Designing a minibinder against Immunity protein 22

The target was Immunity protein 22 from Streptomycetaceae.

Target sequence: MGASGWDYVTPYRGSIEATLEALHDEVFQEMYGDGEEYASRAELYEDEEFMGEEGTHSVLDVRWIVESAEPPQPTDYFTVRPLSEARLRHHFGTDRPTVRQYEDAMARAHEAMRTRNRLDADTSLLAEDRMRWTGVHVLLHTDGRPTHVGFFGSSGD

Starting binder sequence: MSSINLNKEELDSLVEFISQALAIGGYSKALEKLEIEGLDPDMQSVIQEVRAAKKQPENLEARLKAIRERSKAVYDRRVAEIEAAQ

The predicted pose of the binder on its target:
Amino acid sequence: MGASGWDYVTPYRGSIEATLEALHDEVFQEMYGDGEEYASRAELYEDEEFMGEEGTHSVLDVRWIVESAEPPQPTDYFTVRPLSEARLRHHFGTDRPTVRQYEDAMARAHEAMRTRNRLDADTSLLAEDRMRWTGVHVLLHTDGRPTHVGFFGSSGD
Amino acid sequence: MSSINLNKEELDSLVEFISQALAIGGYSKALEKLEIEGLDPDMQSVIQEVRAAKKQPENLEARLKAIRERSKAVYDRRVAEIEAAQ
């Protein structure tokens, strides 16, 4: 079994919430923009059989940004959490990671998954994805300024 | 002793179901059918709020977020009570 989740790097839109909303619009248009299956995201979320059994296997499978960086509890399905400053420094050596640092850490995590077929909680960025149907966001920087957000998580099958 | 006491696994399953109903509109039909008599009164209130919110679309997103926070508060209290009883 390869990596079971999804991950994205997308331009920062002034807040994590606005950034997720824009990413949701992009992904929905990419997957369903012809209108044949769903006319809107609201209609997609009404399809309980699809969303409850399979999901889209994309960021569309999470909805709400939460402030707590604590690992998710069962009340946190469909939410996206930040990493704490301590976890950011653990993975990236800084609380202001760059896009390159994030992409390198994600690449290492995916490679480790392929070779060991499991997550190492202390060394893999993907191990921060603690519960299916949840995600993690990481604010990413260029020249010390926020420019992107990394979103990753898992869902479905 | 309460007449209906969910263990941790049952509580987790119930709040997972509520979270799905909040996030995915179709699960609200299954939630409508759930028998809630005998559950913790705060949990009954959360479920009734989910049922009511889906019937009134005005400010729906804000209401769903508020209900999720109340569900989390009830869950945390129940977990603390279960752990204290062990």

Every structure and binding outcome here was predicted by computation, and none was measured.

The first step was Asp12Pro+Asp76Glu. Binder Asp12 rested on target Pro74, and binder Asp76 only grazed target Gln73. The variant ranked far lower than its parent, the best design so far, and was dropped. It could not be placed reliably on the target. Proline may have disturbed the binder's first helix, although the two substitutions were not separated.

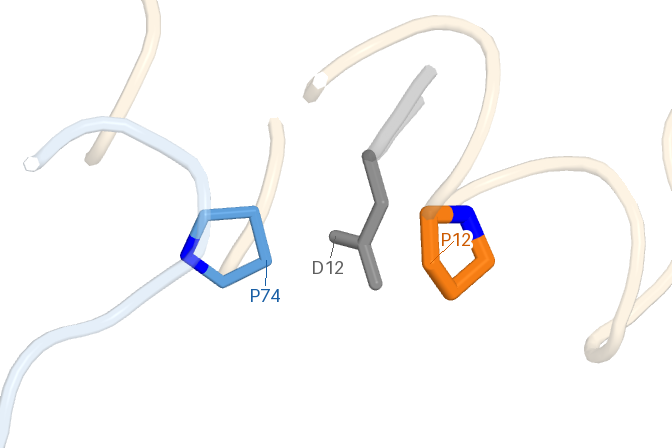
Asp12Pro beside target Pro74, with the old side chain in gray, the new one in orange and the target in blue. The close-ups each come from a single predicted structure, whose polar contacts are dashed; the description keeps to bonds found in a majority of the models.

Step two, Arg68Pro, replaced a binder arginine that lay against target Trp64 and Thr79 and formed a salt bridge with target Asp76. The calculation strongly disfavored it. No dependable binding mode emerged, probably because proline cannot supply that charge pair and also tends to break a helix.

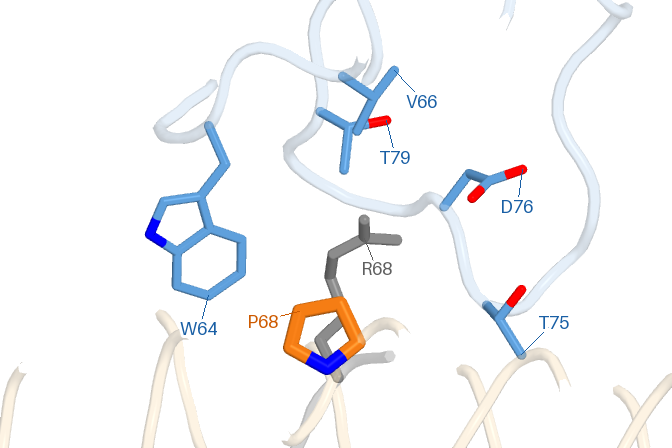
Arg68Pro overlaid on the parent's pose, near target Trp64, Asp76 and Thr79.

Val15Thr+Tyr75Arg came next. Both original binder residues touched target Pro74 and Thr75, and the tyrosine also reached Gln73. The variant was predicted to bind much more weakly, and its position on the target was uncertain. More polar side chains plausibly made a poorer cover for the proline ring, but either substitution could have been responsible.

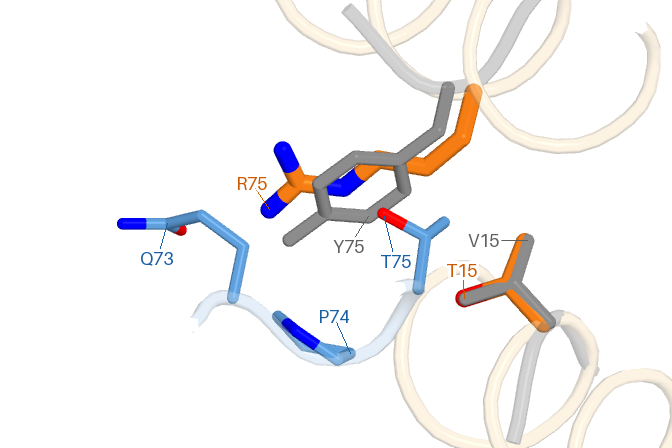
Val15Thr+Tyr75Arg with target Gln73, Pro74 and Thr75.

Step four was Asp12Tyr+Tyr27Trp. Binder Asp12 sat on target Pro74, while Tyr27, in a binder loop, hydrogen-bonded through its backbone to target Glu48. This pair ranked far lower and gave no trustworthy complex. Added bulk at either site may have been the cause, but there were no contacts to confirm it.

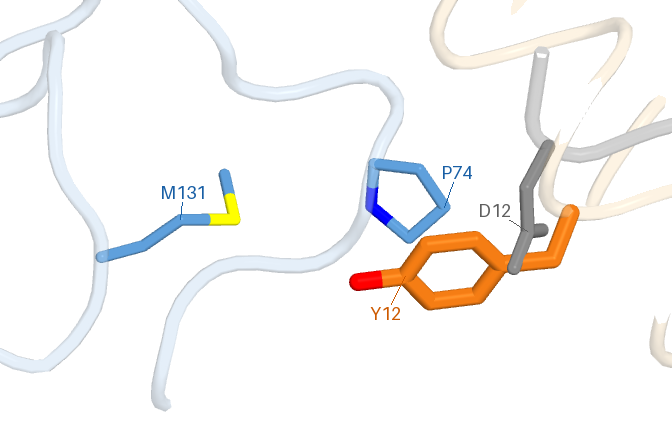
Asp12Tyr near target Pro74 and Met131.

In step five, Asp12Glu lengthened the binder acid touching target Pro74 by one carbon. Binding was predicted to be weaker. Glutamate still met Pro74, while binder Ser19 lost its hydrogen bond to that residue's backbone. The shorter acid seemed to fit better, though the contacts did not clearly explain why.

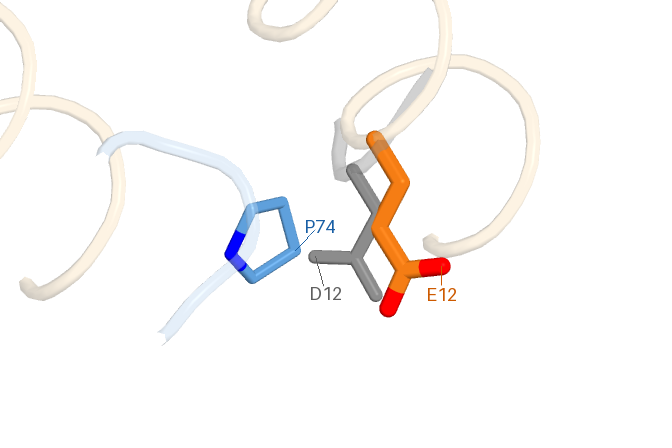
Asp12Glu next to target Pro74.

Step six, Glu61Pro+Leu64Met, altered the binder's fourth helix. Glu61 made a salt bridge with target Arg63 and a hydrogen bond to target Trp64, which binder Leu64 scarcely reached. The ranking was about the same, and the starting design remained the parent. Pro61 had no lasting contact and the Ser19 bond to target Pro74 disappeared, but Met64 settled against Trp64. That new packing may have offset the losses.

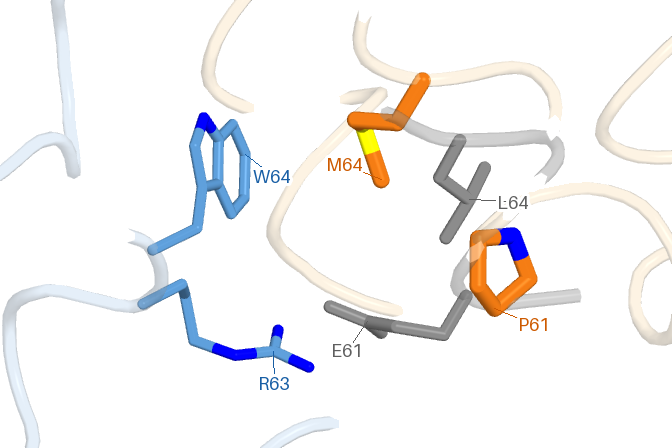
Glu61Pro+Leu64Met with target Arg63 and Trp64.

Step seven, Arg68Lys, returned to the binder arginine that touched target Trp64 and Thr79 and paired with target Asp76. The variant was predicted to bind far more weakly. Lysine kept the packing and hydrogen-bonded to the backbone of target Thr75, but the salt bridge was gone, and binder Ile24 lost touch with target Glu48. Positive charge alone was apparently insufficient. Together with the proline result, this suggested a need for arginine's reach and its broad guanidinium group.

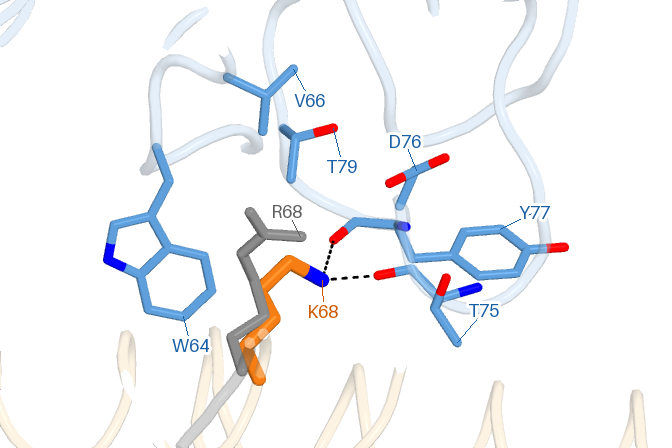
Arg68Lys among target Trp64, Thr75, Asp76 and Thr79.

Glu16Gln+Gln20Phe, in the binder's first helix, was step eight. Glu16 leaned on target Tyr77 and hydrogen-bonded to it, and Gln20 touched target Phe78. The calculation favored the pair, which became the new parent. Gln16 kept the packing without the hydrogen bond, Phe20 met target Tyr77, Phe78 and Trp133, and binder Ser19 gained contact with Tyr77. A phenyl ring probably suited this aromatic patch better than an amide, although neither substitution was tested alone.

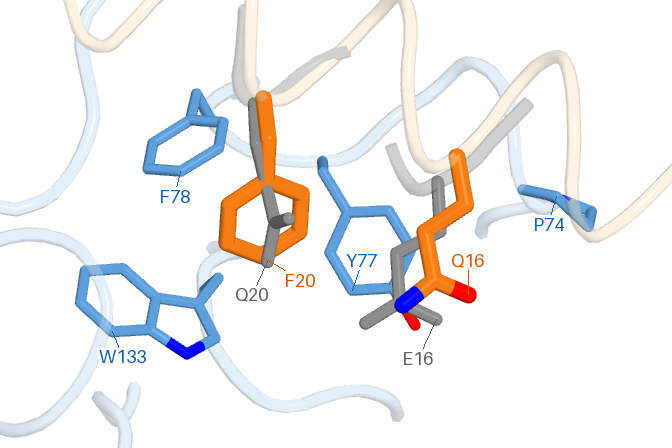
Glu16Gln+Gln20Phe with target Tyr77, Phe78 and Trp133.

Step nine was Ser71Lys, at a fourth-helix serine that just brushed target Thr75. Predicted binding hardly changed, and the substitution was not kept. Lysine lay along Thr75 and hydrogen-bonded to its backbone and side chain, while binder Ser19 and Phe20 traded target Tyr77 for other neighbors. The cost of ordering and desolvating a flexible lysine may have cancelled the value of its new bonds.

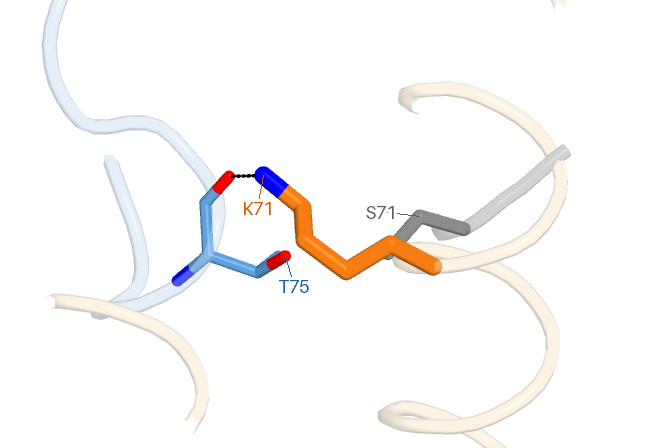
Ser71Lys beside target Thr75.

In step ten, Ala23Met replaced a first-helix alanine that touched target Trp64 and Phe78 and hydrogen-bonded through its backbone to target Arg63. This design was predicted to bind more tightly and took over as parent. Methionine preserved those interactions and extended to target Tyr45 and Met51. Binder Phe20 shifted from target Tyr77 toward Glu48 and Met51, and binder Ser19 moved from target Pro74 and Tyr77 to Phe78. The long, flexible side chain likely filled hydrophobic space that alanine had left empty.

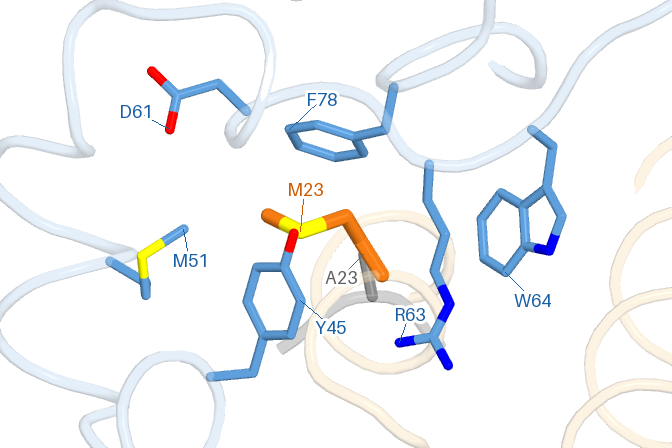
Ala23Met among target Tyr45, Met51, Arg63, Trp64 and Phe78.

Step eleven was Phe20His+Glu61Gln. Binder Phe20 now covered target Glu48, Met51, Gly52 and Phe78, and binder Glu61 still engaged target Arg63 and Trp64. The variant ranked lower. Histidine gained a hydrogen bond to the Gly52 backbone but left Glu48, and glutamine made only a hydrogen bond to Arg63. Binder Leu22 and Met23 also came away from target Trp64. The smaller, more polar ring, the missing salt bridge or both could have accounted for the decline.

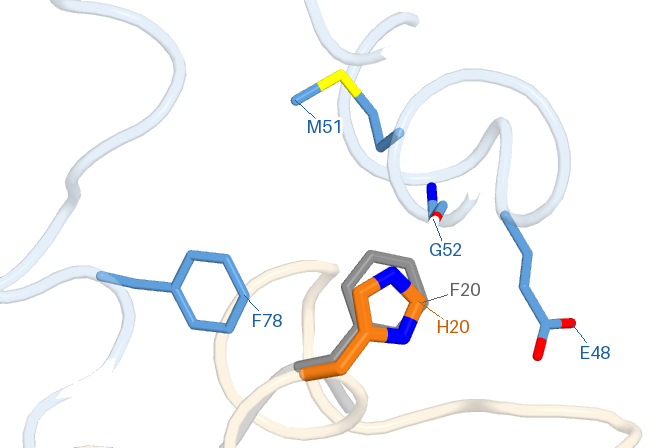
Phe20His with target Glu48, Met51, Gly52 and Phe78.

Ala30Tyr+Tyr75Leu followed. Ala30, in the binder's second helix, made only glancing contact with target Glu48, and binder Tyr75 lay over target Pro74 and Thr75. The pair was heavily disfavored by the calculation. Tyr30 found no steady partner, Leu75 retained only Thr75, and binder Leu22 and Glu61 lost their interactions with target Trp64. Aromatic rings stack well on proline, so uncovering Pro74 was a plausible cause, though Tyr30 may have contributed.

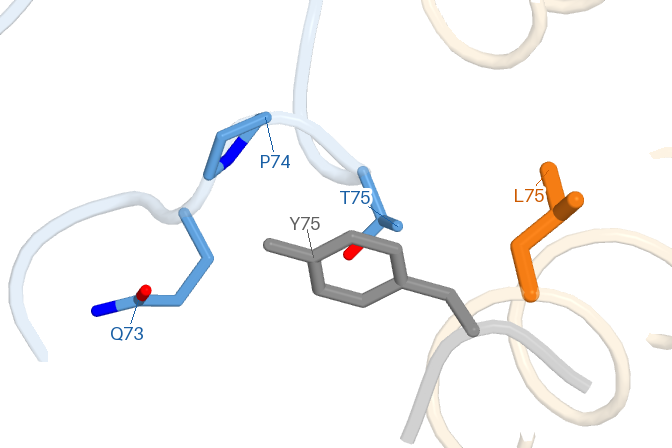
Tyr75Leu near target Gln73, Pro74 and Thr75.

Step thirteen, Gln16Ser, shortened the binder residue resting on target Tyr77. The variant ranked about level with the parent and was not adopted. Serine still touched Tyr77, which implied that this contact did not need a long side chain.

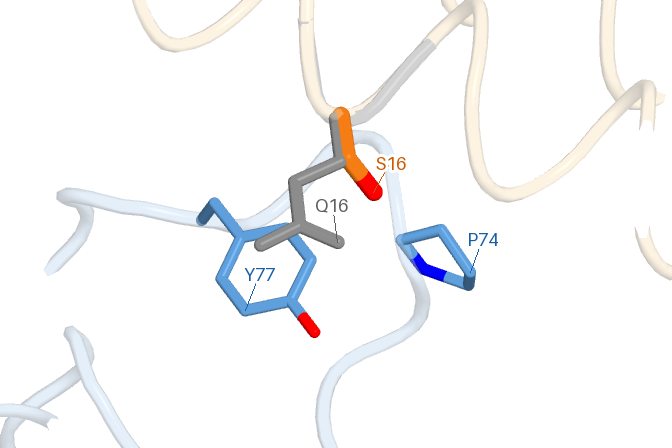
Gln16Ser beside target Pro74 and Tyr77.

Step fourteen was Met23Tyr. The binder methionine sat among target Tyr45, Met51, Trp64 and Phe78, with its backbone hydrogen-bonded to Arg63. Much weaker binding was predicted. Tyrosine touched Met51, Arg63 and Phe78 but lost Tyr45, Trp64 and the backbone bond, and binder Phe20 slid back toward target Tyr77. A site that accepted alanine and preferred methionine apparently could not fit a broad, rigid ring.

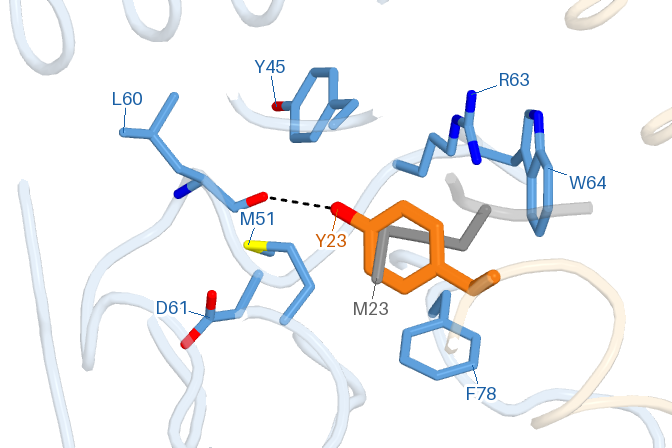
Met23Tyr among target Tyr45, Met51, Arg63, Trp64 and Phe78.

In step fifteen, Lys65Gly removed a fourth-helix side chain that formed a salt bridge with target Glu17 and lay against target Trp64. The calculation showed no real preference, so the parent stayed. Glycine made no persistent contact, while binder Met23 picked up packing against target Arg63. The salt bridge may have been worth little, as is common when water competes for the charges.

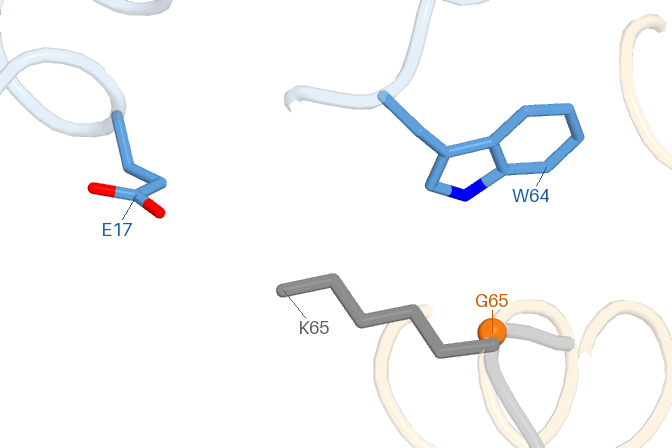
Lys65Gly with target Glu17 and Trp64.

Step sixteen was Gln16Met+Ala30Met, at binder positions that respectively touched target Tyr77 and skimmed target Glu48. Predicted binding was essentially unchanged, and neither substitution was carried forward. Each methionine merely reproduced the earlier contact, so the extra hydrophobic surface seemed to find nothing new to bury.

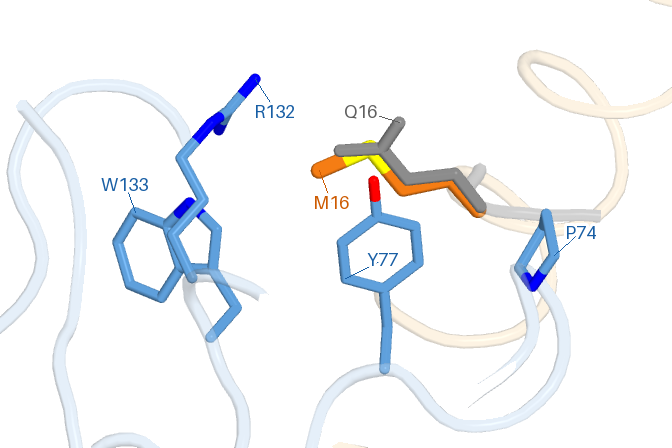
Gln16Met near target Pro74, Tyr77, Arg132 and Trp133.

Step seventeen was Gln16Glu+Leu60Arg. Binder Gln16 rested on target Tyr77, and binder Leu60 had no stable contact with the target. The variant ranked alongside the parent, which was retained. Glu16 touched Tyr77, Arg60 found no partner, and binder Tyr27 gained contact with target Glu46. Restoring glutamate at no evident cost hinted that Phe20 had supplied the gain in step eight.

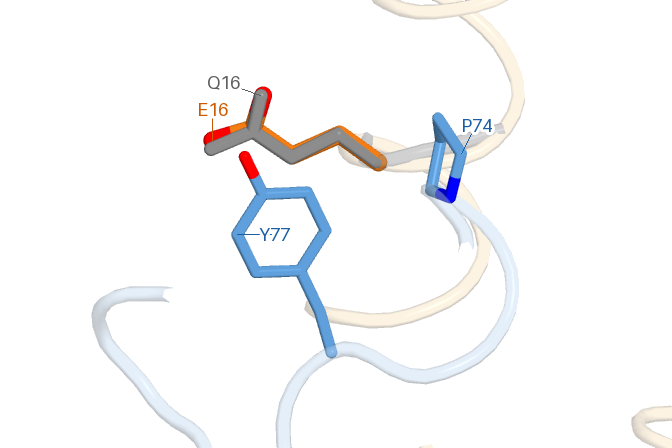
Gln16Glu beside target Pro74 and Tyr77.

The best design overall carried Glu16Gln+Gln20Phe+Ala23Met. It ranked far higher than the starting binder, and its interface was modelled with confidence.

Final binder sequence: MSSINLNKEELDSLVQFISFALMIGGYSKALEKLEIEGLDPDMQSVIQEVRAAKKQPENLEARLKAIRERSKAVYDRRVAEIEAAQ

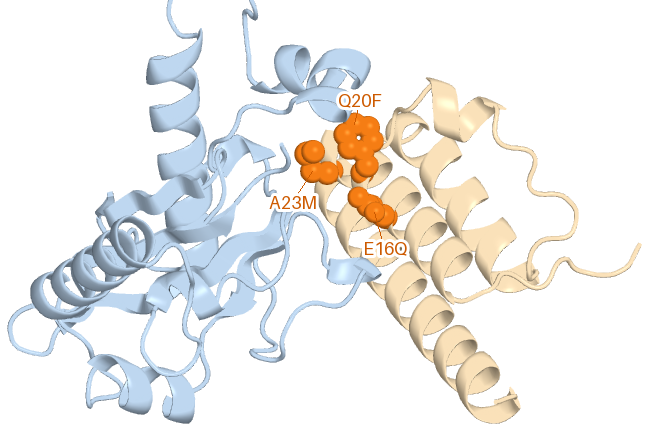
The final complex, with the target in pale blue, the binder in pale orange and the side chains changed by Glu16Gln+Gln20Phe+Ala23Met as orange spheres.

Taken together, the predictions favored a binder whose first helix brought hydrophobic side chains to the target surface around Met51 and Phe78: a flexible methionine at position 23 and, probably, phenylalanine at 20. On the fourth helix they favored arginine at 68, paired with target Asp76. Around target Pro74 they supported keeping binder Asp12, along with Val15 and Tyr75, although those two were changed only in pairs. Binder positions 16, 65 and 71 tolerated the substitutions tried, and extra hydrogen bonds did not by themselves raise the ranking. The calculations argued against tyrosine at 23, lysine or proline at 68 and even a slightly longer acid at 12, and, less certainly, against a more polar ring at 20 or the loss of the aromatic ring at 75.